# Reading the interface between a minibinder and a DUF2867 domain

The starting design is a 68-residue minibinder whose first two helices, helix 1 and helix 2, are joined by a loop. Its target is a DUF2867 domain-containing protein from Burkholderiales, and the model cannot place it there with any certainty. All structures and binding outcomes described here are predictions, not measurements.

Target sequence: MTLLRCAPPIQSRIHQNLAGADFADCYQFADPWPEHTALQAYLALAARTPGWMNALMALRNQTVRLVGLKHLGGMAPNQPAKPADAYRMGERVGIFSLLHAQADEVILFDDDKHLRVELSLFKHQVQGRAMVSLSTVVHIHNRLGKVYMAVVGPVHQRIVPLMLAQVVHG

Starting binder sequence: HYTLAERFIKFLLRQFYRLAKKMRDRGVEDFTEEMFEIVVEAFRYAAEKNGISEETFEKLRREVEREI

This is the structural model for those sequences.
Amino acid sequence: MTLLRCAPPIQSRIHQNLAGADFADCYQFADPWPEHTALQAYLALAARTPGWMNALMALRNQTVRLVGLKHLGGMAPNQPAKPADAYRMGERVGIFSLLHAQADEVILFDDDKHLRVELSLFKHQVQGRAMVSLSTVVHIHNRLGKVYMAVVGPVHQRIVPLMLAQVVHG
Amino acid sequence: HYTLAERFIKFLLRQFYRLAKKMRDRGVEDFTEEMFEIVVEAFRYAAEKNGISEETFEKLRREVEREI
Repeated sequence: MTLLRCAPPIQSRIHQNLAGADFADCYQFADPWPEHTALQAYLALAARTPGWMNALMALRNQTVRLVGLKHLGGMAPNQPAKPADAYRMGERVGIFSLLHAQADEVILFDDDKHLRVELSLFKHQVQGRAMVSLSTVVHIHNRLGKVYMAVVGPVHQRIVPLMLAQVVHG
Repeated sequence: HYTLAERFIKFLLRQFYRLAKKMRDRGVEDFTEEMFEIVVEAFRYAAEKNGISEETFEKLRREVEREI
């Protein structure tokens, strides 16, 4: 299993949101769920969240509370669990809200006074191989968001590939 | 006295060290010393990108270790 660090694919919907982005990355890998829609694949990925990642998400929530970013959305549990086809536009999926849902691409977002974060799972073919491209795009709204991302961005860049390697068997 | 960036990095290190202790105490199976070190190195990289010297980063880290 090869994990490729790349730019968000030109044919993806998330690519249109790169204008003015302060942070963007993308990890591309062989599609583990070729029979799933993009939202089904996202939910499958989320369900495989390892214990250490859950702990880091708890750390992020604690950090947000203590540095005054308390309106970034909590780590509130996803309840109740439901199948992919039951979600509607704008509905919350975990800590994110659904922005775009097509068979080949799902985009989720969280937007507060400090940061807008958009996350995309895009299913596509590369040289006849079924691939997933997982993109993160961030727009910073203010100076506090800038300070936060100056530290958290580099941490994200080191942690996300490690999480994906565990989840995708890379 | 520490700069704003130095105080923020120290704060994040403190939160991570407390979290790491909790994970070790509860026996979280996939949280290894390798994972701990990777996260510490990510903070070291973030400190460098914010103009914090290696000496200062190590001082912050040792102070956090003594607190935990």

Each variant is made from the template, meaning the best design so far, and is compared with it. Swaps are always in the binder, and the target's residues are identified as such.

## Around the middle of helix 2

What does I38V do in helix 2? Since the template has no settled position, I38 has no reliable partner. The swap is predicted to make essentially no difference and is not kept. V38 does lie against target L162, but that contact brings no overall gain.

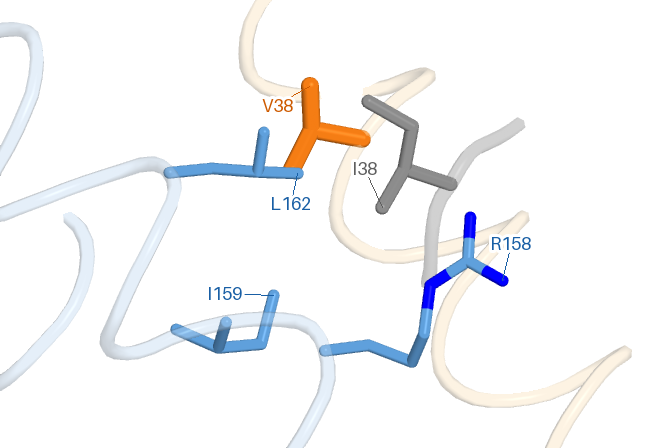
I38V near target R158, I159 and L162, with the old side chain in gray, the new one in orange and target residues in blue. In every panel, a dashed line is a polar contact in that particular model; some don't hold up in repeat predictions, and the text doesn't count them.

How does A42L fare, one turn along the helix? A42 likewise has no dependable contacts. The modelled interaction gets weaker. The variant still finds no clear placement, so contacts cannot explain the loss.

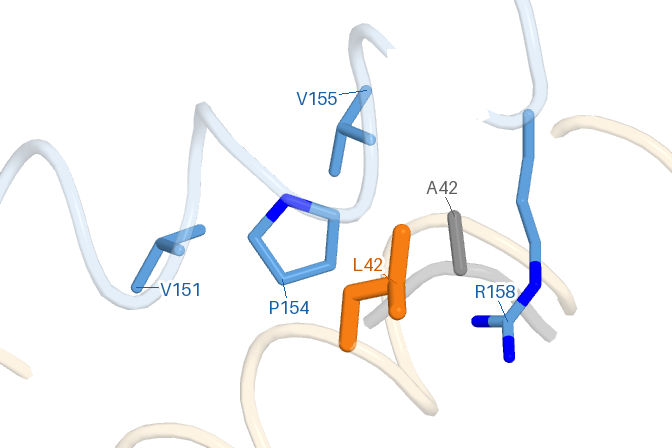
A42L beside target V151, P154, V155 and R158.

What happens when K22R in helix 1 is combined with I38L? Neither old residue has an established partner. This variant is predicted to bind much more tightly and becomes the template. R22 only grazes target L69 and L72, while L38 rests against target L162. Leucine may fit that hydrophobic neighbor better than the β-branched isoleucine or valine, but neither swap is tested alone, so the credit belongs to the pair.

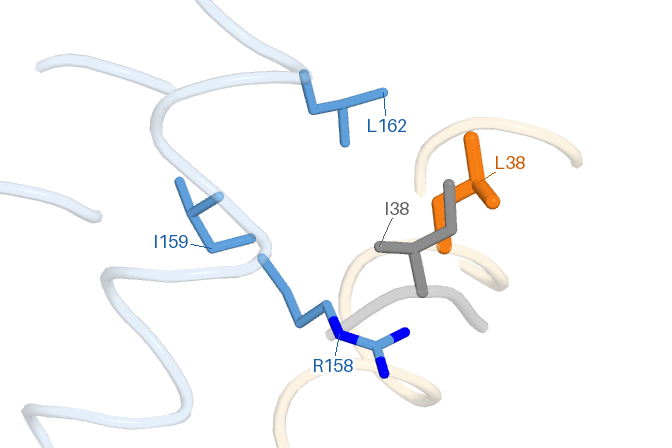
I38L beside target R158, I159 and L162.

What is the effect of V39R next door? V39 nestles among target W52, L56 and I159. The swap is computed to be highly unfavorable. The binder no longer has a well-defined position, probably because a long, charged side chain cannot be accommodated among these nonpolar residues.

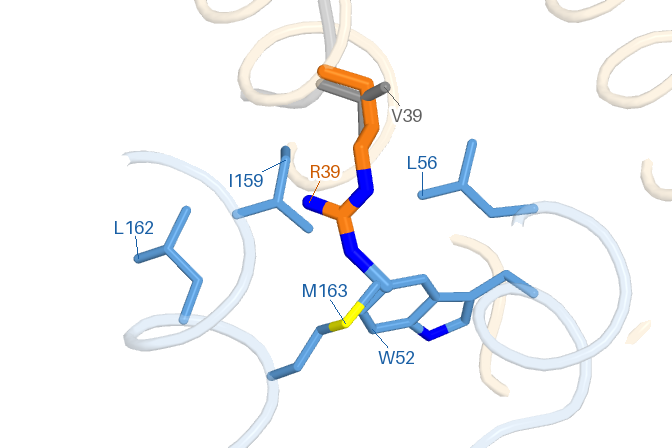
V39R amid target W52, L56, I159, L162 and M163.

## The start of helix 1 and the region around the loop

How does helix 1 respond to A5I? A5 just brushes target V147 and V151. The modelled interaction gets stronger, and I5 is carried forward. Isoleucine now leans on target V147, and burying more nonpolar surface may explain the gain. It comes even though binder L19 loses its contact with target W52 and binder D30 loses a hydrogen bond to the same residue.

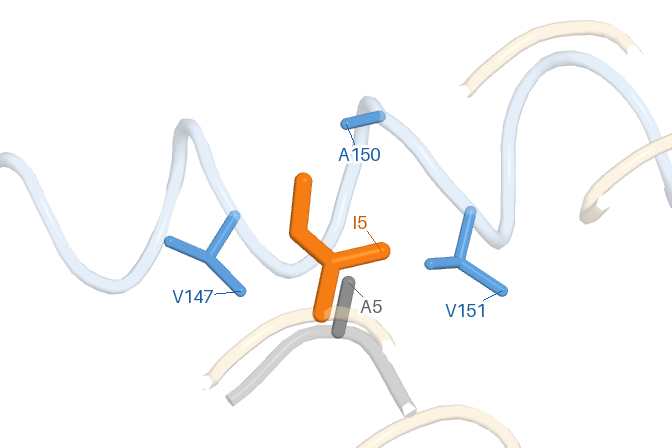
A5I next to target V147, A150 and V151.

What comes of M35D, early in helix 2? M35 lies against target W52. The swap is predicted to be harmless but offers no advantage, so the template keeps methionine. D35 still touches the tryptophan, while binder A42 loses contact with target R158. Position 35 may be exposed enough for a short charged group to remain in water.

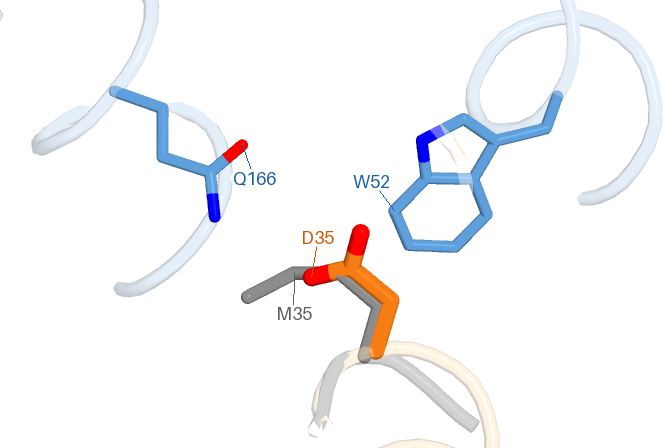
M35D near target W52 and Q166.

What does D30L do in the connecting loop? D30 makes a backbone hydrogen bond with target W52. The variant is predicted to bind more weakly. L30 hardly reaches the tryptophan, and the bond is gone. Leucine has the same backbone groups, so aspartate probably matters by favoring a loop shape that positions them.

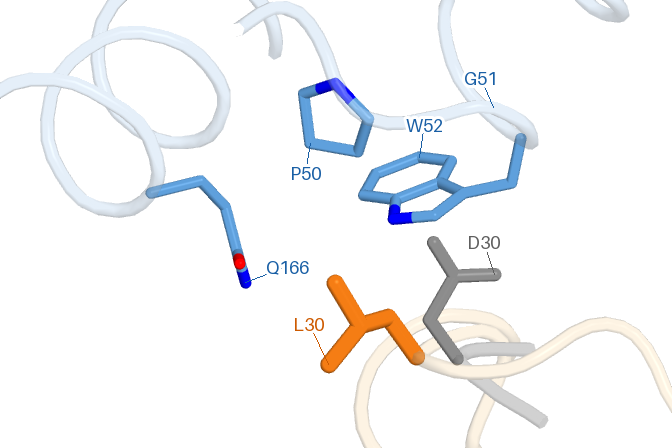
D30L near target P50, G51, W52 and Q166.

Back in helix 1, what follows from I9R? I9 sits against target V151. The swap is predicted to destabilize the complex greatly. R9 still touches that valine, but the contacts around it are rearranged. Binder L4 leaves target V147, and binder F8 leaves target Y148 and V151, while binder L12, L13 and F16 pick up target Y148, V151 and V152, respectively. Placing a charge on this hydrophobic surface seems to force a poorer fit.

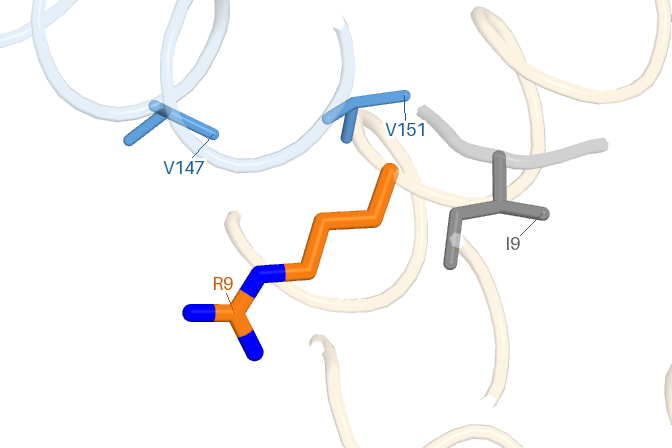
I9R with target V147 and V151, the old binder superimposed on the new pose.

What about T3S, just ahead of helix 1? T3 has no lasting contact with the target. The swap is predicted to be helpful, and S3 joins the template. Serine has no lasting contact either, so the interface does not explain the gain. An effect on how the helix begins is possible, though both residues are good helix caps.

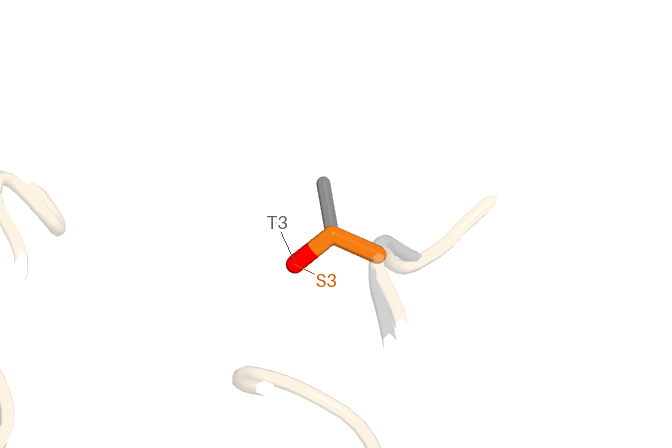
T3S, with no target residue close enough to be drawn.

And E6G, inside that helix? E6 also lacks a consistent target partner. The modelled interaction gets weaker. G6 makes no steady contact of its own, but binder F8 loses target V152 while binder I5 settles against target V147. Glycine favors flexibility and may loosen the helix that presents these side chains.

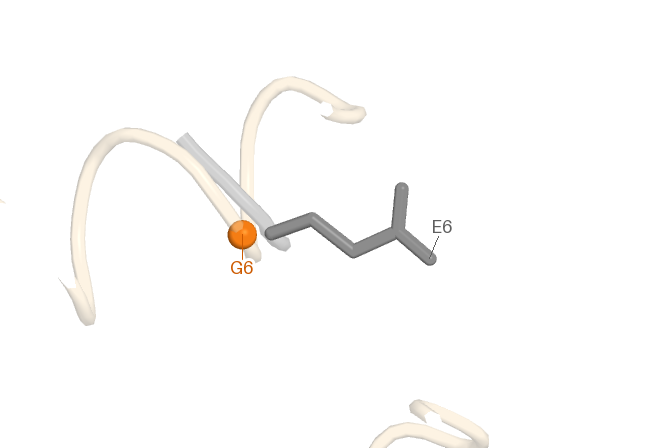
E6G, with no target residue within drawing range.

## The contact faces of the two helices

What does L19I do farther along helix 1? L19 rests on target A55 and L56. The swap is computed to be unfavorable. I19 keeps target A55 but trades L56 for L59, and binder I5 gains contact with target V147. Leucine and isoleucine are the same size, so the likely cause is shape: branching next to the backbone changes where the side chain can reach.

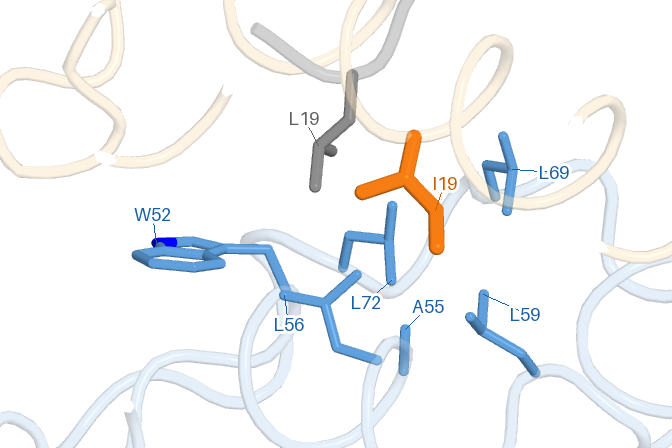
L19I among target W52, A55, L56, L59, L69 and L72.

How does N50Q play out at the end of helix 2? N50 touches target A150 and hydrogen-bonds to its backbone. The variant is predicted to bind far more weakly. Q50 retains both interactions, and the only contact lost is between binder F8 and target V152. The longer side chain may strain the geometry, but the contacts do not account for a drop this large.

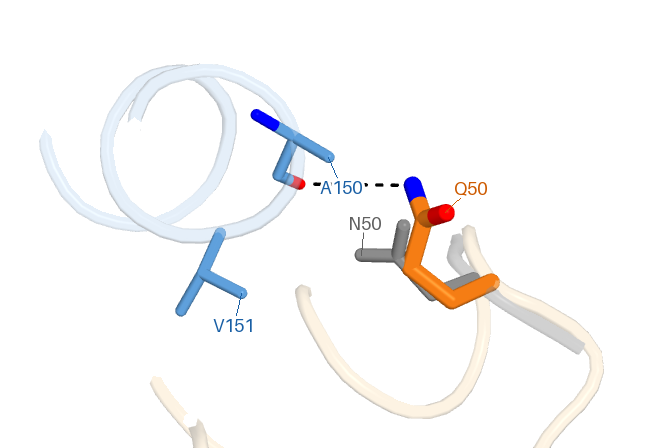
N50Q beside target A150 and V151.

What is the result of F11N in helix 1? The F11 ring lies against target T63. The swap is predicted to be very harmful. N11 finds no steady partner, and the binder moves. Its F8 goes from target V151 and V152 to L144, while its I5 and I9 replace L4 on target V147. The nonpolar ring probably helps hold helix 1 in register.

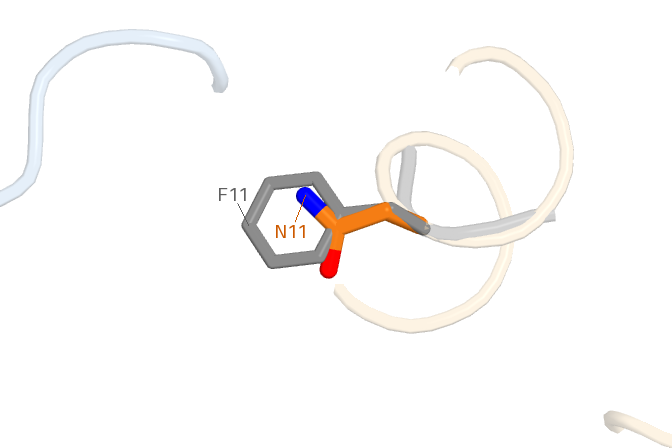
F11N, with the old binder overlaid on the new pose and no target residue near enough to show.

What does V39H do in helix 2? In the present template, V39 touches target W52 and I159. The modelled interaction gets much weaker. H39 keeps both partners, so the problem is presumably the quality of the fit. Histidine and arginine are both larger and more polar than valine, and their results together suggest a tight hydrophobic site.

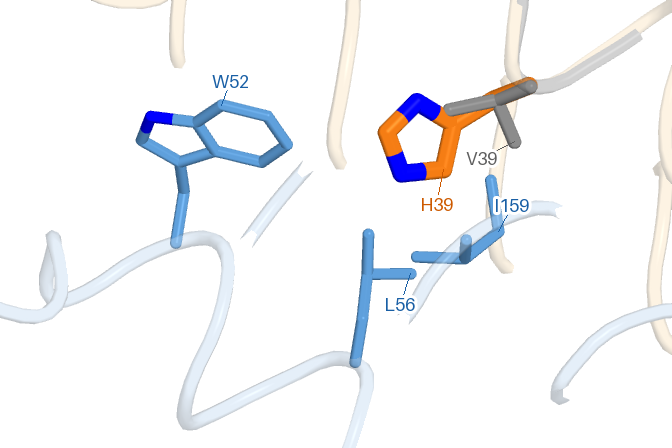
V39H among target W52, L56 and I159.

What if L19I is paired with M23A in helix 1? L19 contacts target A55 and L56, and M23 contacts target W52. The pair is predicted to destabilize the complex. I19 now touches target W52 and A55, again missing L56, and A23 has no steady partner. Since L19I is already computed to be unfavorable alone, the separate cost of shortening M23 is unclear.

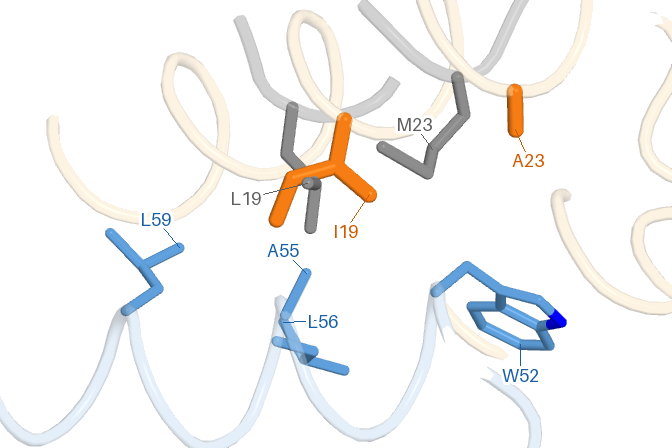
L19I and M23A near target W52, A55, L56 and L59.

## The margins of the interface

What happens with L4R at the start of helix 1? L4 covers target V147. This variant is predicted to bind more weakly. The binder slides, bringing its R4 and F8 onto target L144 and its I5 onto target R143. Binder F8 gives up target V151 and V152, and binder I9 moves from target V151 to V147. Arginine is probably a poor substitute for a hydrophobic side chain that steadies this end of the helix.

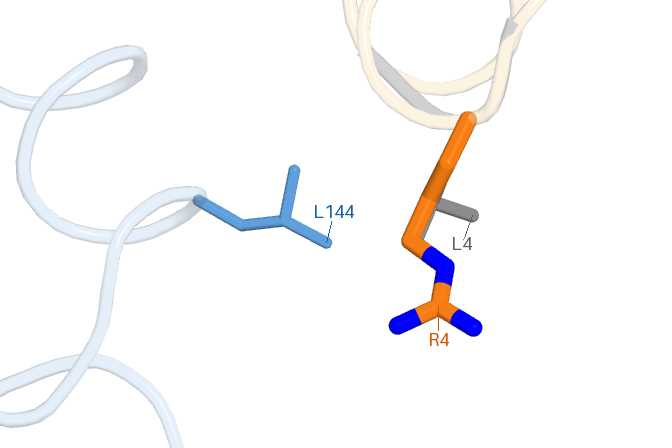
L4R beside target L144, with the old binder aligned to the new pose.

How do I5Y and M35E act together? In this template, I5 lightly touches target V147, A150 and V151, while M35 meets target W52, L162 and Q166. The combination is computed to be strongly unfavorable.

Y5 presses against target V147 and A150. E35 touches and hydrogen-bonds to target W52 but loses methionine's other partners. Binder M23 and F31 gain target A55, while binder F8, M23 and V39 lose target V152, W52 and I159, respectively. The earlier tolerance of M35D casts some suspicion on the bulky tyrosine, but glutamate is a different residue in a different template, so neither swap can be singled out.

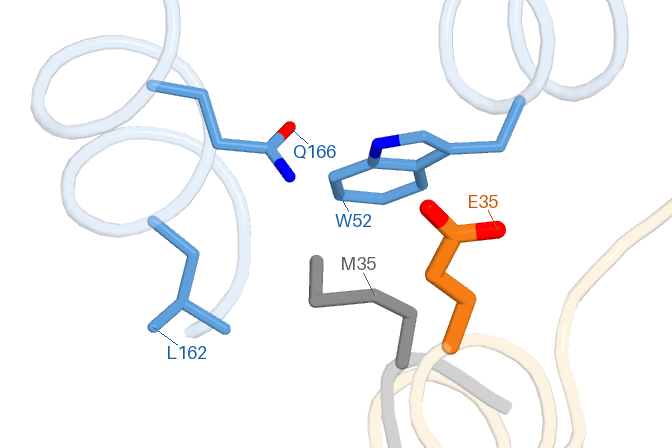
M35E near target W52, L162 and Q166.

What does Y45Q do in helix 2? Y45 spans target P154 and R158. The swap is predicted to destabilize the complex severely. Q45 stays against target R158 and hydrogen-bonds to it, and binder D30 gains a hydrogen bond to target W52, but the contact with target P154 disappears. Aromatic rings stack well on proline, and exposed hydrogen bonds, which compete with water, probably cannot make up for that packing.

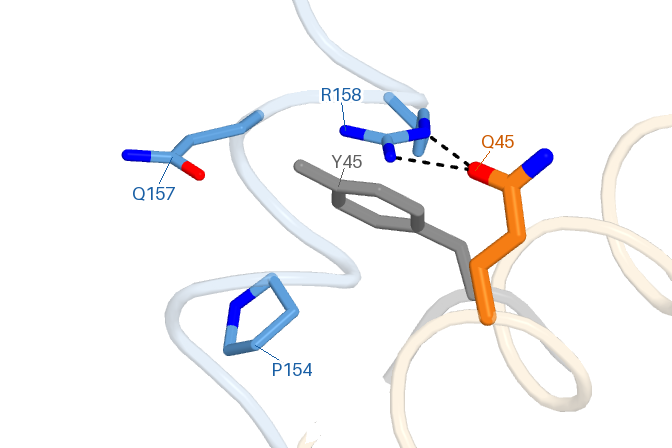
Y45Q beside target P154, Q157 and R158.

What is the effect of adding a hydroxyl with F11Y? F11 rests on target T63. The modelled interaction gets weaker. Y11 hydrogen-bonds to the backbone of target Q62, and the binder moves much as it does with F11N. Its F8 leaves target V151 and V152 for L144, and its I5 and I9 take over target V147 from L4. Both replacements lose the contact with target T63, which suggests that an unsubstituted nonpolar ring best maintains the template's arrangement.

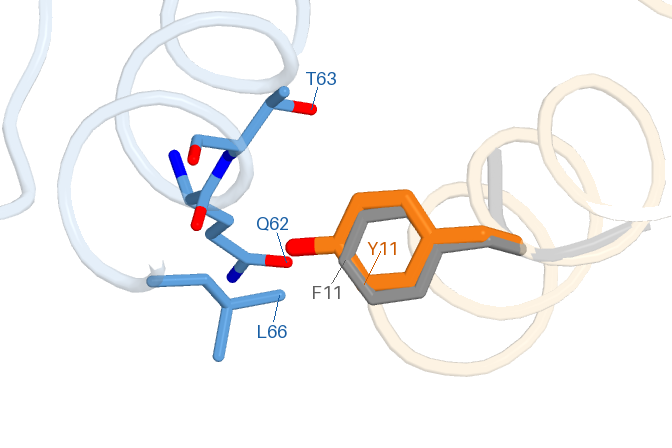
F11Y near target Q62, T63 and L66, with the old binder superimposed on the new pose.

## The interface as a whole

The best design carries T3S, A5I, K22R and I38L. It is predicted to bind far more tightly than the start, and its interface is modelled with confidence.

Final binder sequence: HYSLIERFIKFLLRQFYRLAKRMRDRGVEDFTEEMFELVVEAFRYAAEKNGISEETFEKLRREVEREI

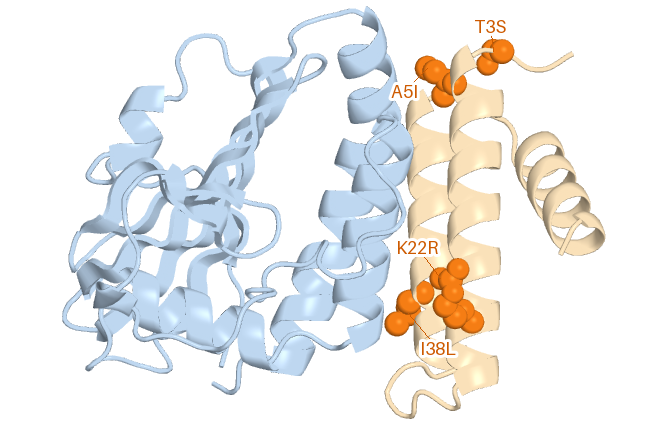
The final complex, with the target in pale blue, the binder in pale orange and the side chains that differ from the start as orange spheres.

The predictions favor a binder that covers this largely helical, hydrophobic site with closely fitting nonpolar side chains. On helix 1, L4 and I9 cover target V147 and V151, with isoleucine preferred to alanine at position 5. F8 reaches target T63, Y148, V151 and V152, although it is never swapped. Phenylalanine is favored at 11, against target T63, and leucine at 19, against target A55 and L56.

Target W52 is surrounded by binder M23, D30, F31, M35 and V39. Here the predictions favor aspartate in the loop at 30 and a compact hydrophobic residue at 39, while 35 has some tolerance. Along helix 2, L38 meets target L162, a small A42 fits beside target V155, R158 and I159, aromatic Y45 covers target P154 and R158, and the short amide of N50 reaches the backbone of target A150. Serine at 3 is favored without steady target contact, and arginine at 22 is supported only together with L38.

The changes to avoid, by these predictions, are arginine on the hydrophobic face, larger polar residues at 39, glycine within helix 1, and trading well-fitted packing for a new hydrogen bond. Even conservative swaps at 11, 19 and 50 are computed to be unfavorable, so this target appears to need the exact shape of a side chain as well as its chemistry.